User: The target is a PAS fold protein from an unclassified Synechococcus.

Target sequence: MENLLSLVVNATDNCIYVKDRDLRFLFVNSAVSRLYEADAESMIGKSDIDFIAPEQSALFNEADRRVIDSGVKECFRFEIEIKGVIYIAEDHKFPVMIDGSRCVAGIGVLTPKAG

Starting nanobody, numbered sequentially: QVQLVESGGGLVQAGGSLRLSCAASGSILSVGDMGWYRQAPGKQREVVATSTSGGSTYYADSVKGRFTISRDNDKNTVDLQMNNLKPEDTADYYCRAIVLTRGRELLNYWGQGTQVTVSS

Structure prediction before any mutation:
Amino acid sequence: MENLLSLVVNATDNCIYVKDRDLRFLFVNSAVSRLYEADAESMIGKSDIDFIAPEQSALFNEADRRVIDSGVKECFRFEIEIKGVIYIAEDHKFPVMIDGSRCVAGIGVLTPKAG
Amino acid sequence: QVQLVESGGGLVQAGGSLRLSCAASGSILSVGDMGWYRQAPGKQREVVATSTSGGSTYYADSVKGRFTISRDNDKNTVDLQMNNLKPEDTADYYCRAIVLTRGRELLNYWGQGTQVTVSS
């Protein structure tokens, strides 16, 4: 059974995700699943560090933390290596309130670095 | 623009102690996560310990109870106190810091490394 929202969020190559206050995934779309080479269902409740190198996961989580702490949306740019590929990432992060907790959601545009 | 400089490595007997230090300098708006990584010959680089600017810490299981990370946010320094050293701790140790640059990029920076050798 598939709904319109699921179809839309999975039709893009852009990464769409939601993380709770402890930076555990509440939601990932198929683009994130492909990027991290992991099944989306298995990613729920886990964090970036469970899937990519610690120093790379720390980049995303630093930005996540800044948005959660400030409550203000922000676009971050990174050069980041994921599963052997270097990307230029532009990640639009924004706070979202879920069950009284400030969480972070985002839309990441990741482009493989030419080379 | 941004440099990380490590110090404090060297040769020590098993059971001994060393203190590593790392300072970040340059065009920095703010320093986020800082930490220590190590790479032994023939092995992949691994995280040893990390610290957020707010004081939250992480330690690899192999070093818990023996190593202590600390930082000074005013000086942008991070230290690693290594006690009860074992030959298995022999490696090149690298400082890493996430820096928000004045150009508004969020990047990992790495030091050149400092070697720790633990003899039996």
């Amino acid at each position: 059974m598939e709904n319109l929202l699921s179809l839309v969020v999975n039709a893009t190559d852009n990464c769409i995700y939601v993380k709770d206050r402890d930076l555990r995934f509440l939601f990932v779309n198929s683009a994130v699943s492909r990027l991290y080479e992991a099944d989306a269902e298995s990613m729920i409740g886990k964090s970036d560090i469970d899937f990519i190198a610690p120093e790379q996961s720390a980049l995303f989580n630093e930005a996540d933390r800044r948005v959660i702490d400030s409550g203000v949306k922000e676009c971050f740019r990174f050069e980041i290596e994921i599963k052997g590929v270097i990307y230029i990432a532009e990640d639009h992060k924004f706070p979202v309130m879920i069950d009284g907790s400030r969480c972070v959601a985002g839309i990441g545009v990741l482009t493989p670095k030419a080379g | 623009q941004v440099q990380l400089v490590e110090s404090g490595g060297g040769l020590v007997q098993a059971g001994g102690s060393l203190r590593l230090s790392c300072a970040a300098s340059g065009s920095i708006l703010s320093v986020g996560d800082m930490g220590w990584y190590r790479q032994a010959p023939g092995k992949q680089r691994e995280v040893v310990a990390t610290s957020t600017s707010g004081g939250s810490t992480y330690y690899a299981d192999s070093v818990k109870g023996r190593f202590t990370i600390s930082r000074d946010n005013d000086k942008n320094t991070v230290d690693l106190q290594m006690n009860n050293l074992k030959p298995e701790d022999t490696a090149d140790y690298y400082c890493r810091a996430i820096v928000l640059t004045r150009g508004r990029e969020l990047l990992n920076y790495w030091g050149q490394g400092t070697q720790v050798t633990v003899s039996s």

Model: All structures and outcomes here are computed, and no experiment confirms them.

User: The first mutant pairs S53R with N108Q. Binder Ser53 in CDR2 has no steady contact, while Asn108 in CDR3 hydrogen-bonds to the backbone of target Glu55 and rests against Glu55 and Leu59. What happens?

Model: The pair is predicted to be strongly deleterious, so the starting design remains the reference. No reliable pose emerges, which leaves the cause unclear.

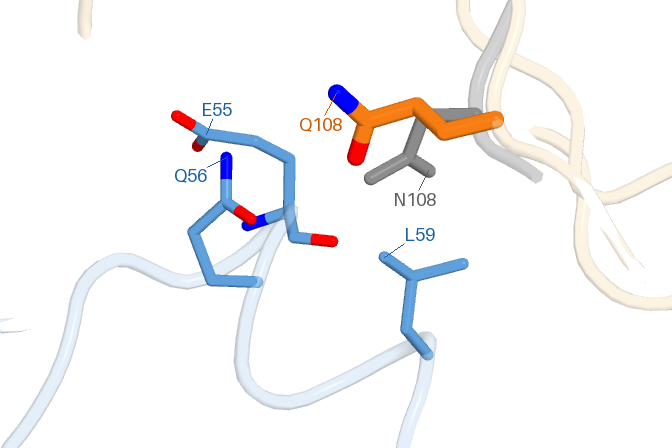
N108Q overlaid on the reference pose near Glu55, Gln56 and Leu59, with the old side chain gray, the new one orange and target residues blue. Dashes in these pictures mark polar contacts in a single prediction; the text follows the consensus of the predictions, so the two can differ.

User: What about L29S with L107K? Binder Leu29 in CDR1 makes no lasting contact, and Leu107 in CDR3 grazes target Leu59 and Glu79.

Model: Predicted affinity is higher, and this mutant becomes the reference. Ser29 stays off the target, Lys107 brushes Leu59, and binder Thr52 now meets target Arg65. Polar residues may suit these peripheral positions, though neither edit can be credited alone.

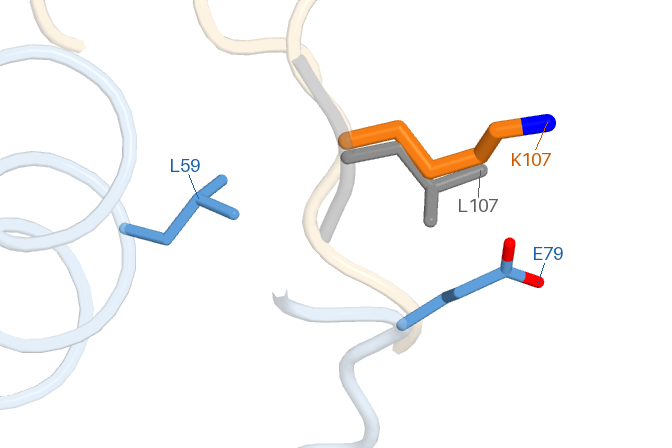
L107K beside target Leu59 and Glu79.

User: Next come I98L and L100V, both in CDR3. Ile98 lies against target Ala58, Leu59 and Glu62, and Leu100 against Arg66 and Phe76.

Model: These are expected to reduce affinity sharply. The nanobody adopts a different pose, in which neither new residue holds a contact. Both edits keep the hydrophobic character, so side-chain shape probably matters at one or both sites.

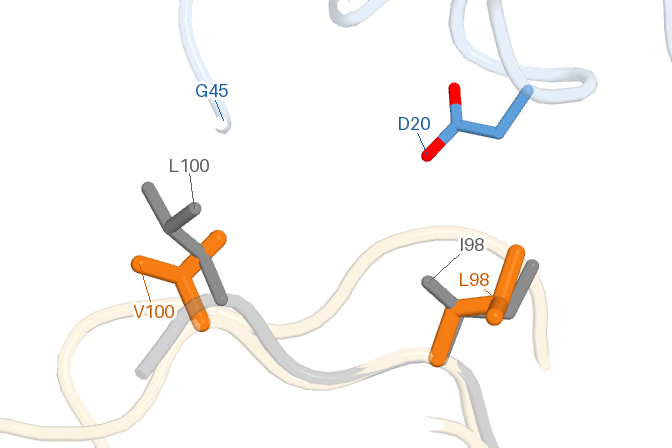
I98L and L100V near target Asp20 and Gly45, with the old binder overlaid on the new pose.

User: And E105N with L106R? Binder Glu105 forms a salt bridge with target Arg77. Leu106 pairs with that residue's backbone and nestles among Glu62, Ala63, Phe76 and Phe78.

Model: The mutant is far inferior by the score and has no dependable pose. Losing the salt bridge could contribute, as could forcing a charge into a largely hydrophobic patch.

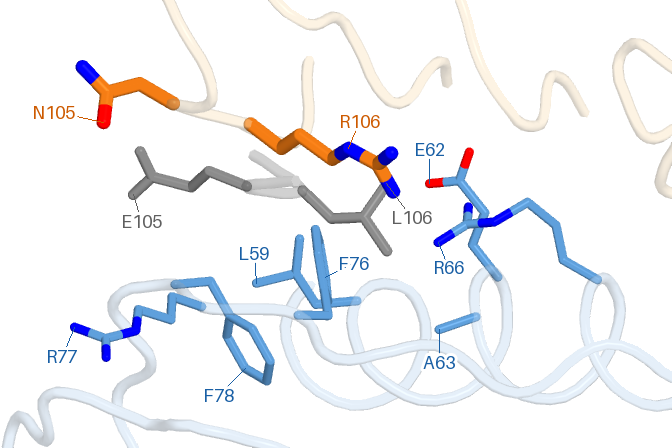
L106R and E105N with target residues including Phe76, Arg77 and Phe78.

User: Suppose S53R and N108Q go into the current reference. Binder Ser53 still lacks a contact, and Asn108 bonds to the backbone of target Glu55 and leans on Leu59.

Model: This time the pair is predicted to be beneficial, and it is carried forward. Arg53 makes no steady contact, and Gln108 only skims Glu55, Gln56 and Leu59. Binder Arg96 takes over the Glu55 backbone bond, while Glu105 stops packing against target Arg77. The reversal suggests a dependence on L29S, L107K or both, which the contacts do not explain.

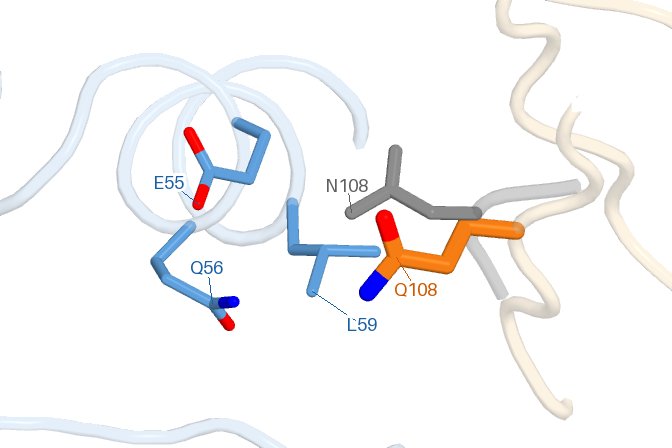
N108Q beside target Glu55, Gln56 and Leu59.

User: How does R104N fare alone? This CDR3 arginine has a salt bridge to target Glu74 and a backbone-to-backbone hydrogen bond with Arg77.

Model: It is expected to enhance affinity, giving a new reference. Asn104 keeps the Arg77 bond, hydrogen-bonds to Glu74 and the Cys75 backbone, and packs against Phe76. A short amide seems to fit this target strand more closely than a long charged side chain.

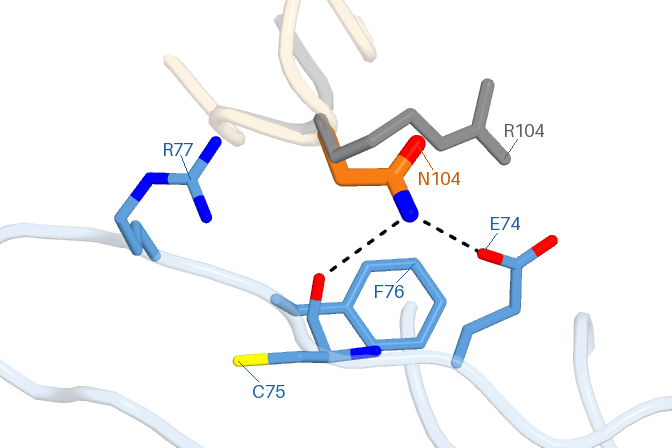
R104N along target Glu74, Cys75, Phe76 and Arg77.

User: What does G32Y do? Binder Gly32 in CDR1 lightly touches target Glu62 and Arg66.

Model: Predicted affinity is much lower, and the complex cannot be placed reliably. There may be no room for a ring so near the target helix, or the loop may need glycine's flexibility.

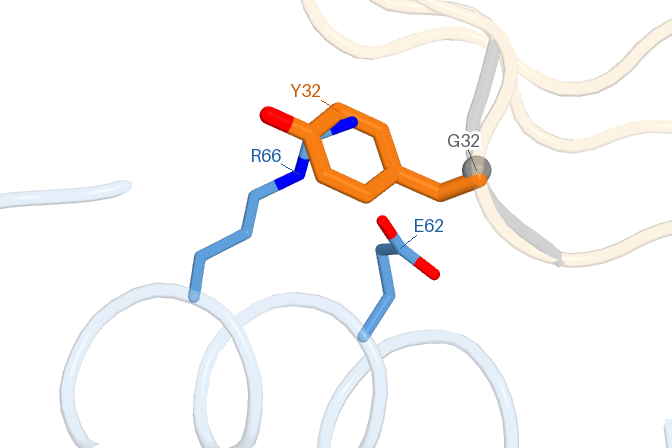
G32Y overlaid on the reference pose near target Glu62 and Arg66.

User: Now take I98M with N104R. Binder Ile98 sits on target Ala58, Leu59 and Glu62, and Asn104 engages the strand from Glu74 to Arg77.

Model: Together they are predicted to be highly deleterious, with no trustworthy pose. Earlier references docked with Arg104, so suspicion falls on methionine, which lacks isoleucine's branching. The edits are not separated, however.

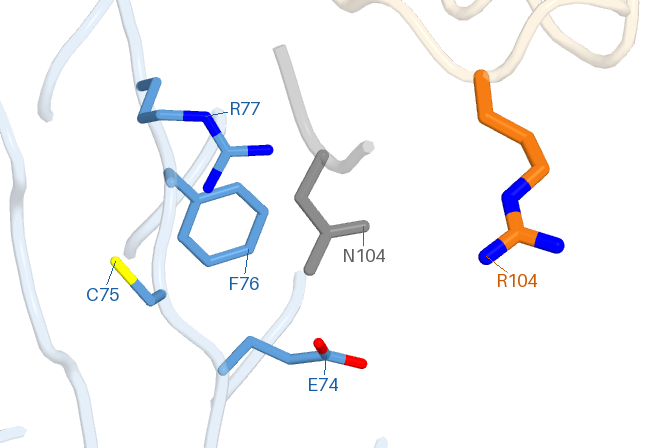
N104R overlaid on the reference pose beside target Glu74 through Arg77.

User: What of T52Q with G103S? Thr52 in CDR2 packs against target Arg65, and Gly103 in CDR3 hydrogen-bonds through its backbone to Arg77.

Model: They are predicted to be neutral, and the reference stays. Gln52 only grazes Arg65, Ser103 keeps the Arg77 bond, and binder Asn104 loses its packing on Phe76. A bond made by the backbone can plausibly survive the addition of a small side chain.

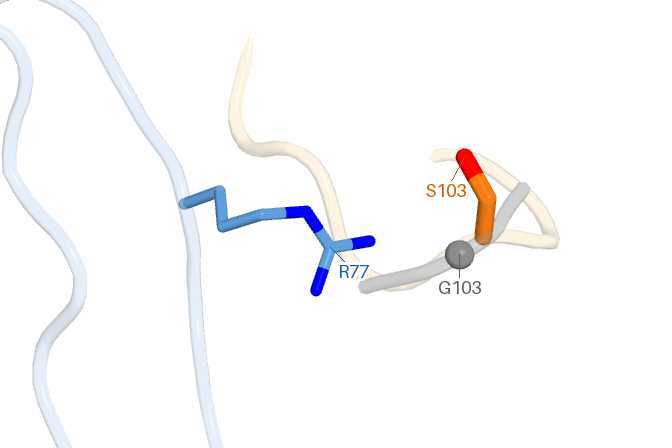
G103S beside target Arg77.

User: Consider I98F with G103T. Again, binder Ile98 contacts target Ala58, Leu59 and Glu62, and Gly103 bonds to Arg77.

Model: A large drop in affinity is expected, and no convincing pose appears. Phenylalanine may be too bulky against the helix, although this mutant alone cannot clear the threonine.

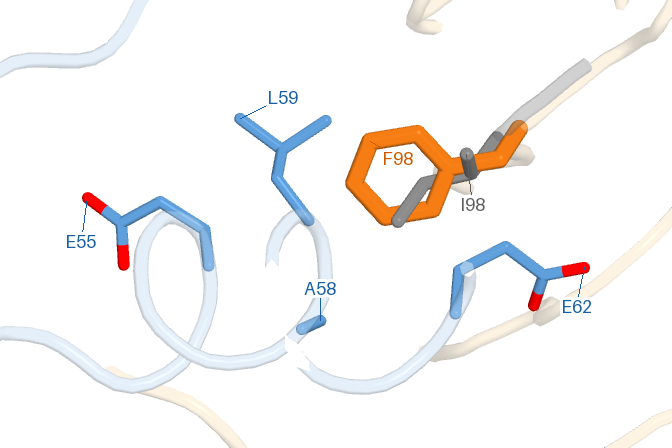
I98F overlaid on the reference pose near target Glu55, Ala58, Leu59 and Glu62.

User: And N104L by itself? Binder Asn104 hydrogen-bonds to target Glu74, Cys75 and Arg77 and rests on Phe76.

Model: By the score, it is markedly inferior. Leu104 holds no steady contact, binder Gly103 loses Arg77, and Tyr58 leaves target Ile49. A new salt bridge from binder Arg45 to Glu55 does not compensate. Asparagine and arginine can both donate side-chain hydrogen bonds to Glu74, whereas leucine cannot, which probably loosens the loop.

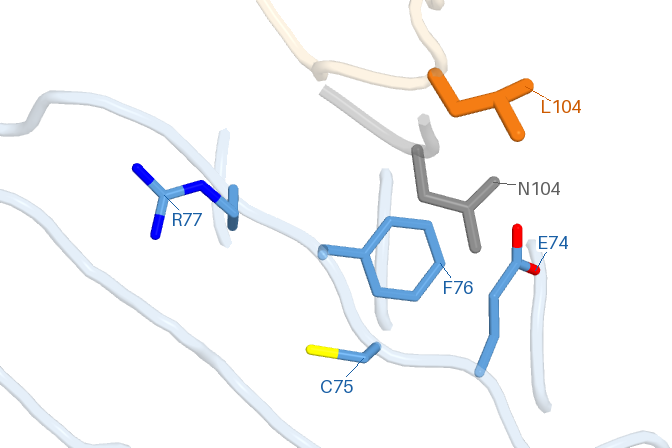
N104L with target Glu74, Cys75, Phe76 and Arg77.

User: Next are S30N and T52S. Ser30 in CDR1 bonds through its backbone to target Arg66, and binder Thr52 lies against Arg65.

Model: Predicted affinity is essentially unchanged, so neither is kept. Asn30 retains the backbone bond and adds a side-chain bond to Arg66, while Ser52 still meets Arg65. The extra bond may gain little because water competes for such polar groups.

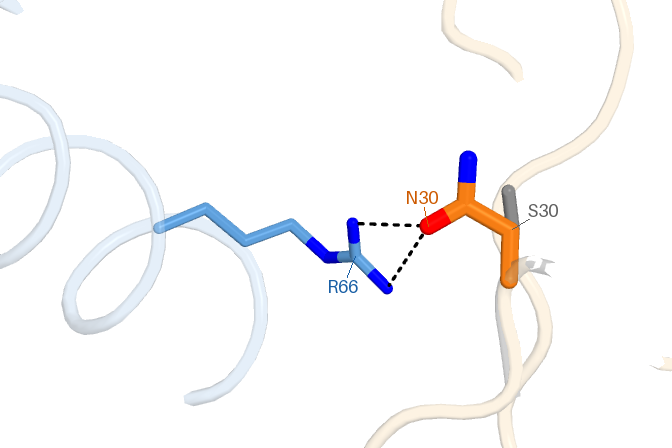
S30N beside target Arg66.

User: What about G103T alone, at the binder glycine whose backbone bonds to target Arg77?

Model: It scores about level with the reference, which stands. Thr103 preserves that bond, and binder Asn104 loses its Phe76 packing, as it did alongside Ser103. This tolerance points to I98F as the likely problem in the earlier pair.

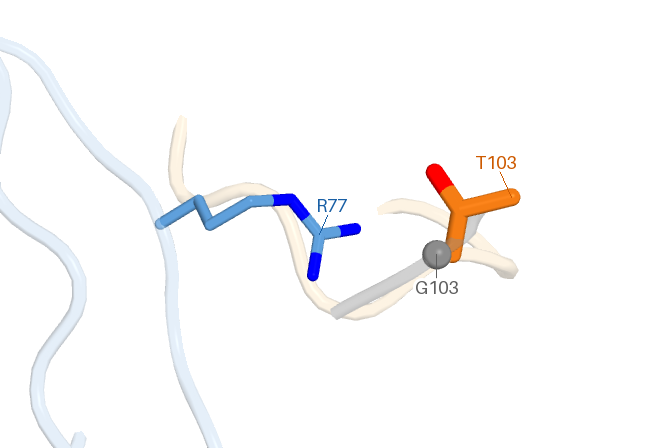
G103T beside target Arg77.

User: How about D33S with N104Y? Asp33 in CDR1 has a backbone hydrogen bond to target Glu62, and binder Asn104 lines the strand from Glu74 to Arg77.

Model: The combination is expected to reduce affinity greatly, and its pose is uncertain. Tyrosine probably cannot reproduce asparagine's compact bonding, but D33S may also contribute.

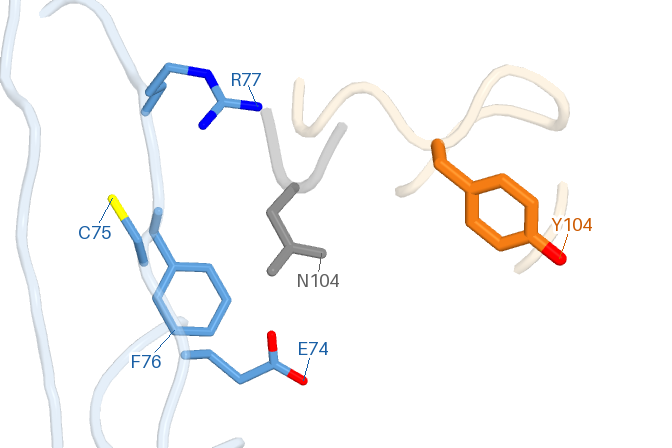
N104Y overlaid on the reference pose beside target Glu74 through Arg77.

User: What follows from R96N? Arg96 in CDR3 packs against target Glu55 and hydrogen-bonds to its backbone.

Model: The edit is predicted to be neutral and is not adopted. Asn96 has no steady contact, but binder Gln108 picks up both interactions with Glu55, which may offset the loss. Binder Asp33 also comes close to the like-charged target Glu62, and Tyr58 leaves Ile49.

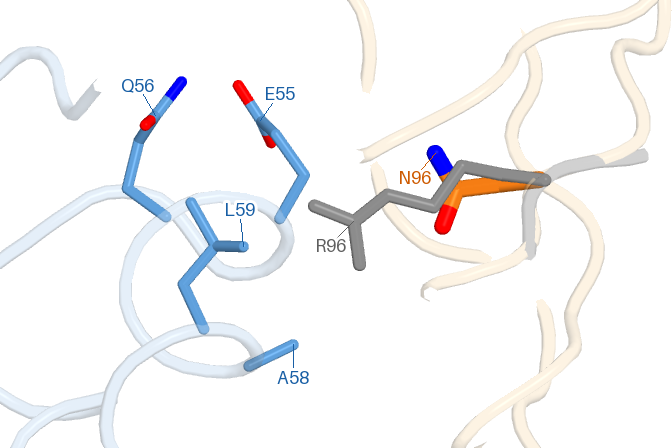
R96N near target Glu55, Gln56, Ala58 and Leu59.

User: Then there is Y58S with L100E. Tyr58 in CDR2 rests on target Ile49, and binder Leu100 on Arg66 and Phe76.

Model: Predicted affinity is lower. Ser58 loses Ile49, and Glu100 forms a salt bridge with Arg66 but gives up Phe76 and approaches the negative Glu74. Binder Asn104 now packs on Glu74, losing its Cys75 and Phe76 contacts. Lost packing and charge repulsion likely outweigh the bridge, though each edit's share is unknown.

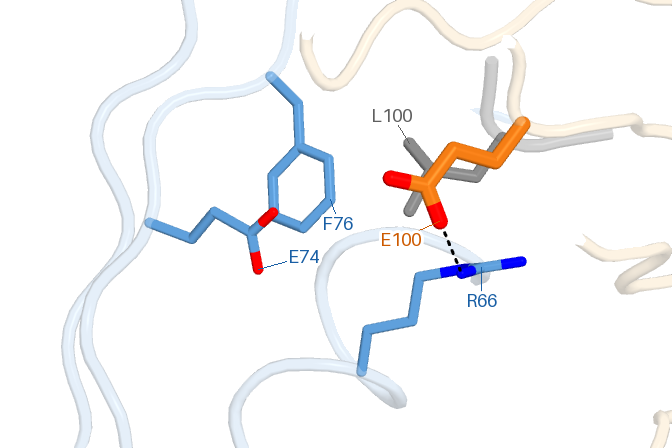
L100E among target Arg66, Glu74 and Phe76.

User: And V99I with N104R? Val99 in CDR3 has no stable target contact, while Asn104 bonds to target Glu74, Cys75 and Arg77 and touches Phe76.

Model: This mutant is predicted to be severely deleterious and yields no reliable pose. Restoring arginine presumably forfeits asparagine's advantage, but Arg104 docked before, so Ile99 may also disturb the loop.

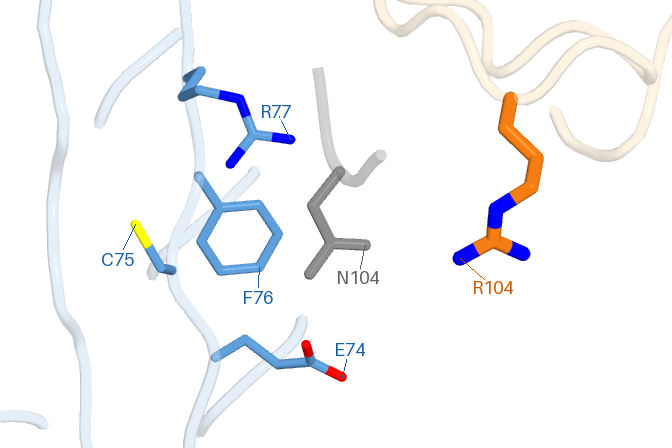
N104R overlaid on the reference pose near target Glu74, Cys75, Phe76 and Arg77.

User: Which design is best overall, and what does this target want?

Model: The best carries L29S, S53R, R104N, L107K and N108Q. It has a confidently modelled interface and is far superior to the start by the score.

Final sequence: QVQLVESGGGLVQAGGSLRLSCAASGSISSVGDMGWYRQAPGKQREVVATSTRGGSTYYADSVKGRFTISRDNDKNTVDLQMNNLKPEDTADYYCRAIVLTRGNELKQYWGQGTQVTVSS

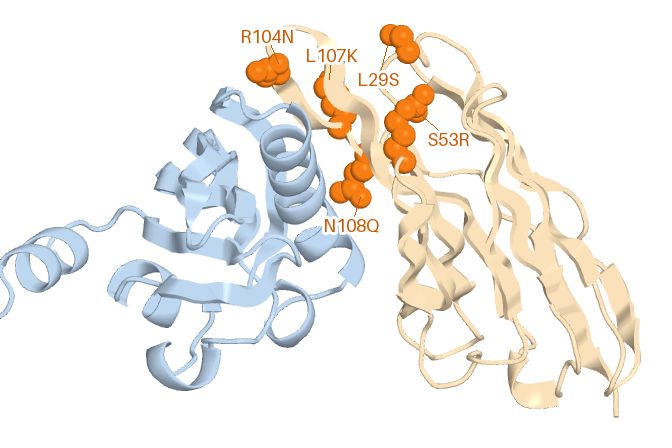
The final complex, with the target pale blue, the binder pale orange and the changed side chains as orange spheres.

The predictions favor a CDR3 that spans the target's helix and neighboring strand. Binder Ile98 covers Ala58, Leu59 and Glu62, Leu100 meets Arg66 and Phe76, and Leu106 sits against Ala63, Phe76 and Phe78. Every mutant altering these aliphatic residues scores lower, though each carries a second edit.

Along the strand, binder positions 103, 104 and 106 bond through their backbones to target Arg77. Position 104 does best with asparagine, which also bonds to Glu74 and Cys75, while 103 accepts glycine, serine or threonine.

Around this core, the backbones of binder residues 30 and 33 hold target Arg66 and Glu62. Binder Tyr37 and Trp110 pack on Glu55, whose backbone can bond to Arg96 or Gln108. Binder Val47, Thr52 and Tyr58 meet Pro54, Arg65 and Ile49, respectively, and positions 30 and 52 tolerate modest polar substitutions.

The predictions argue against aromatic bulk at binder positions 32 and 98, leucine at 104 and, less certainly, charge at 100 or 106. They also favor judging peripheral edits in context, since the same pair can help one sequence and harm another.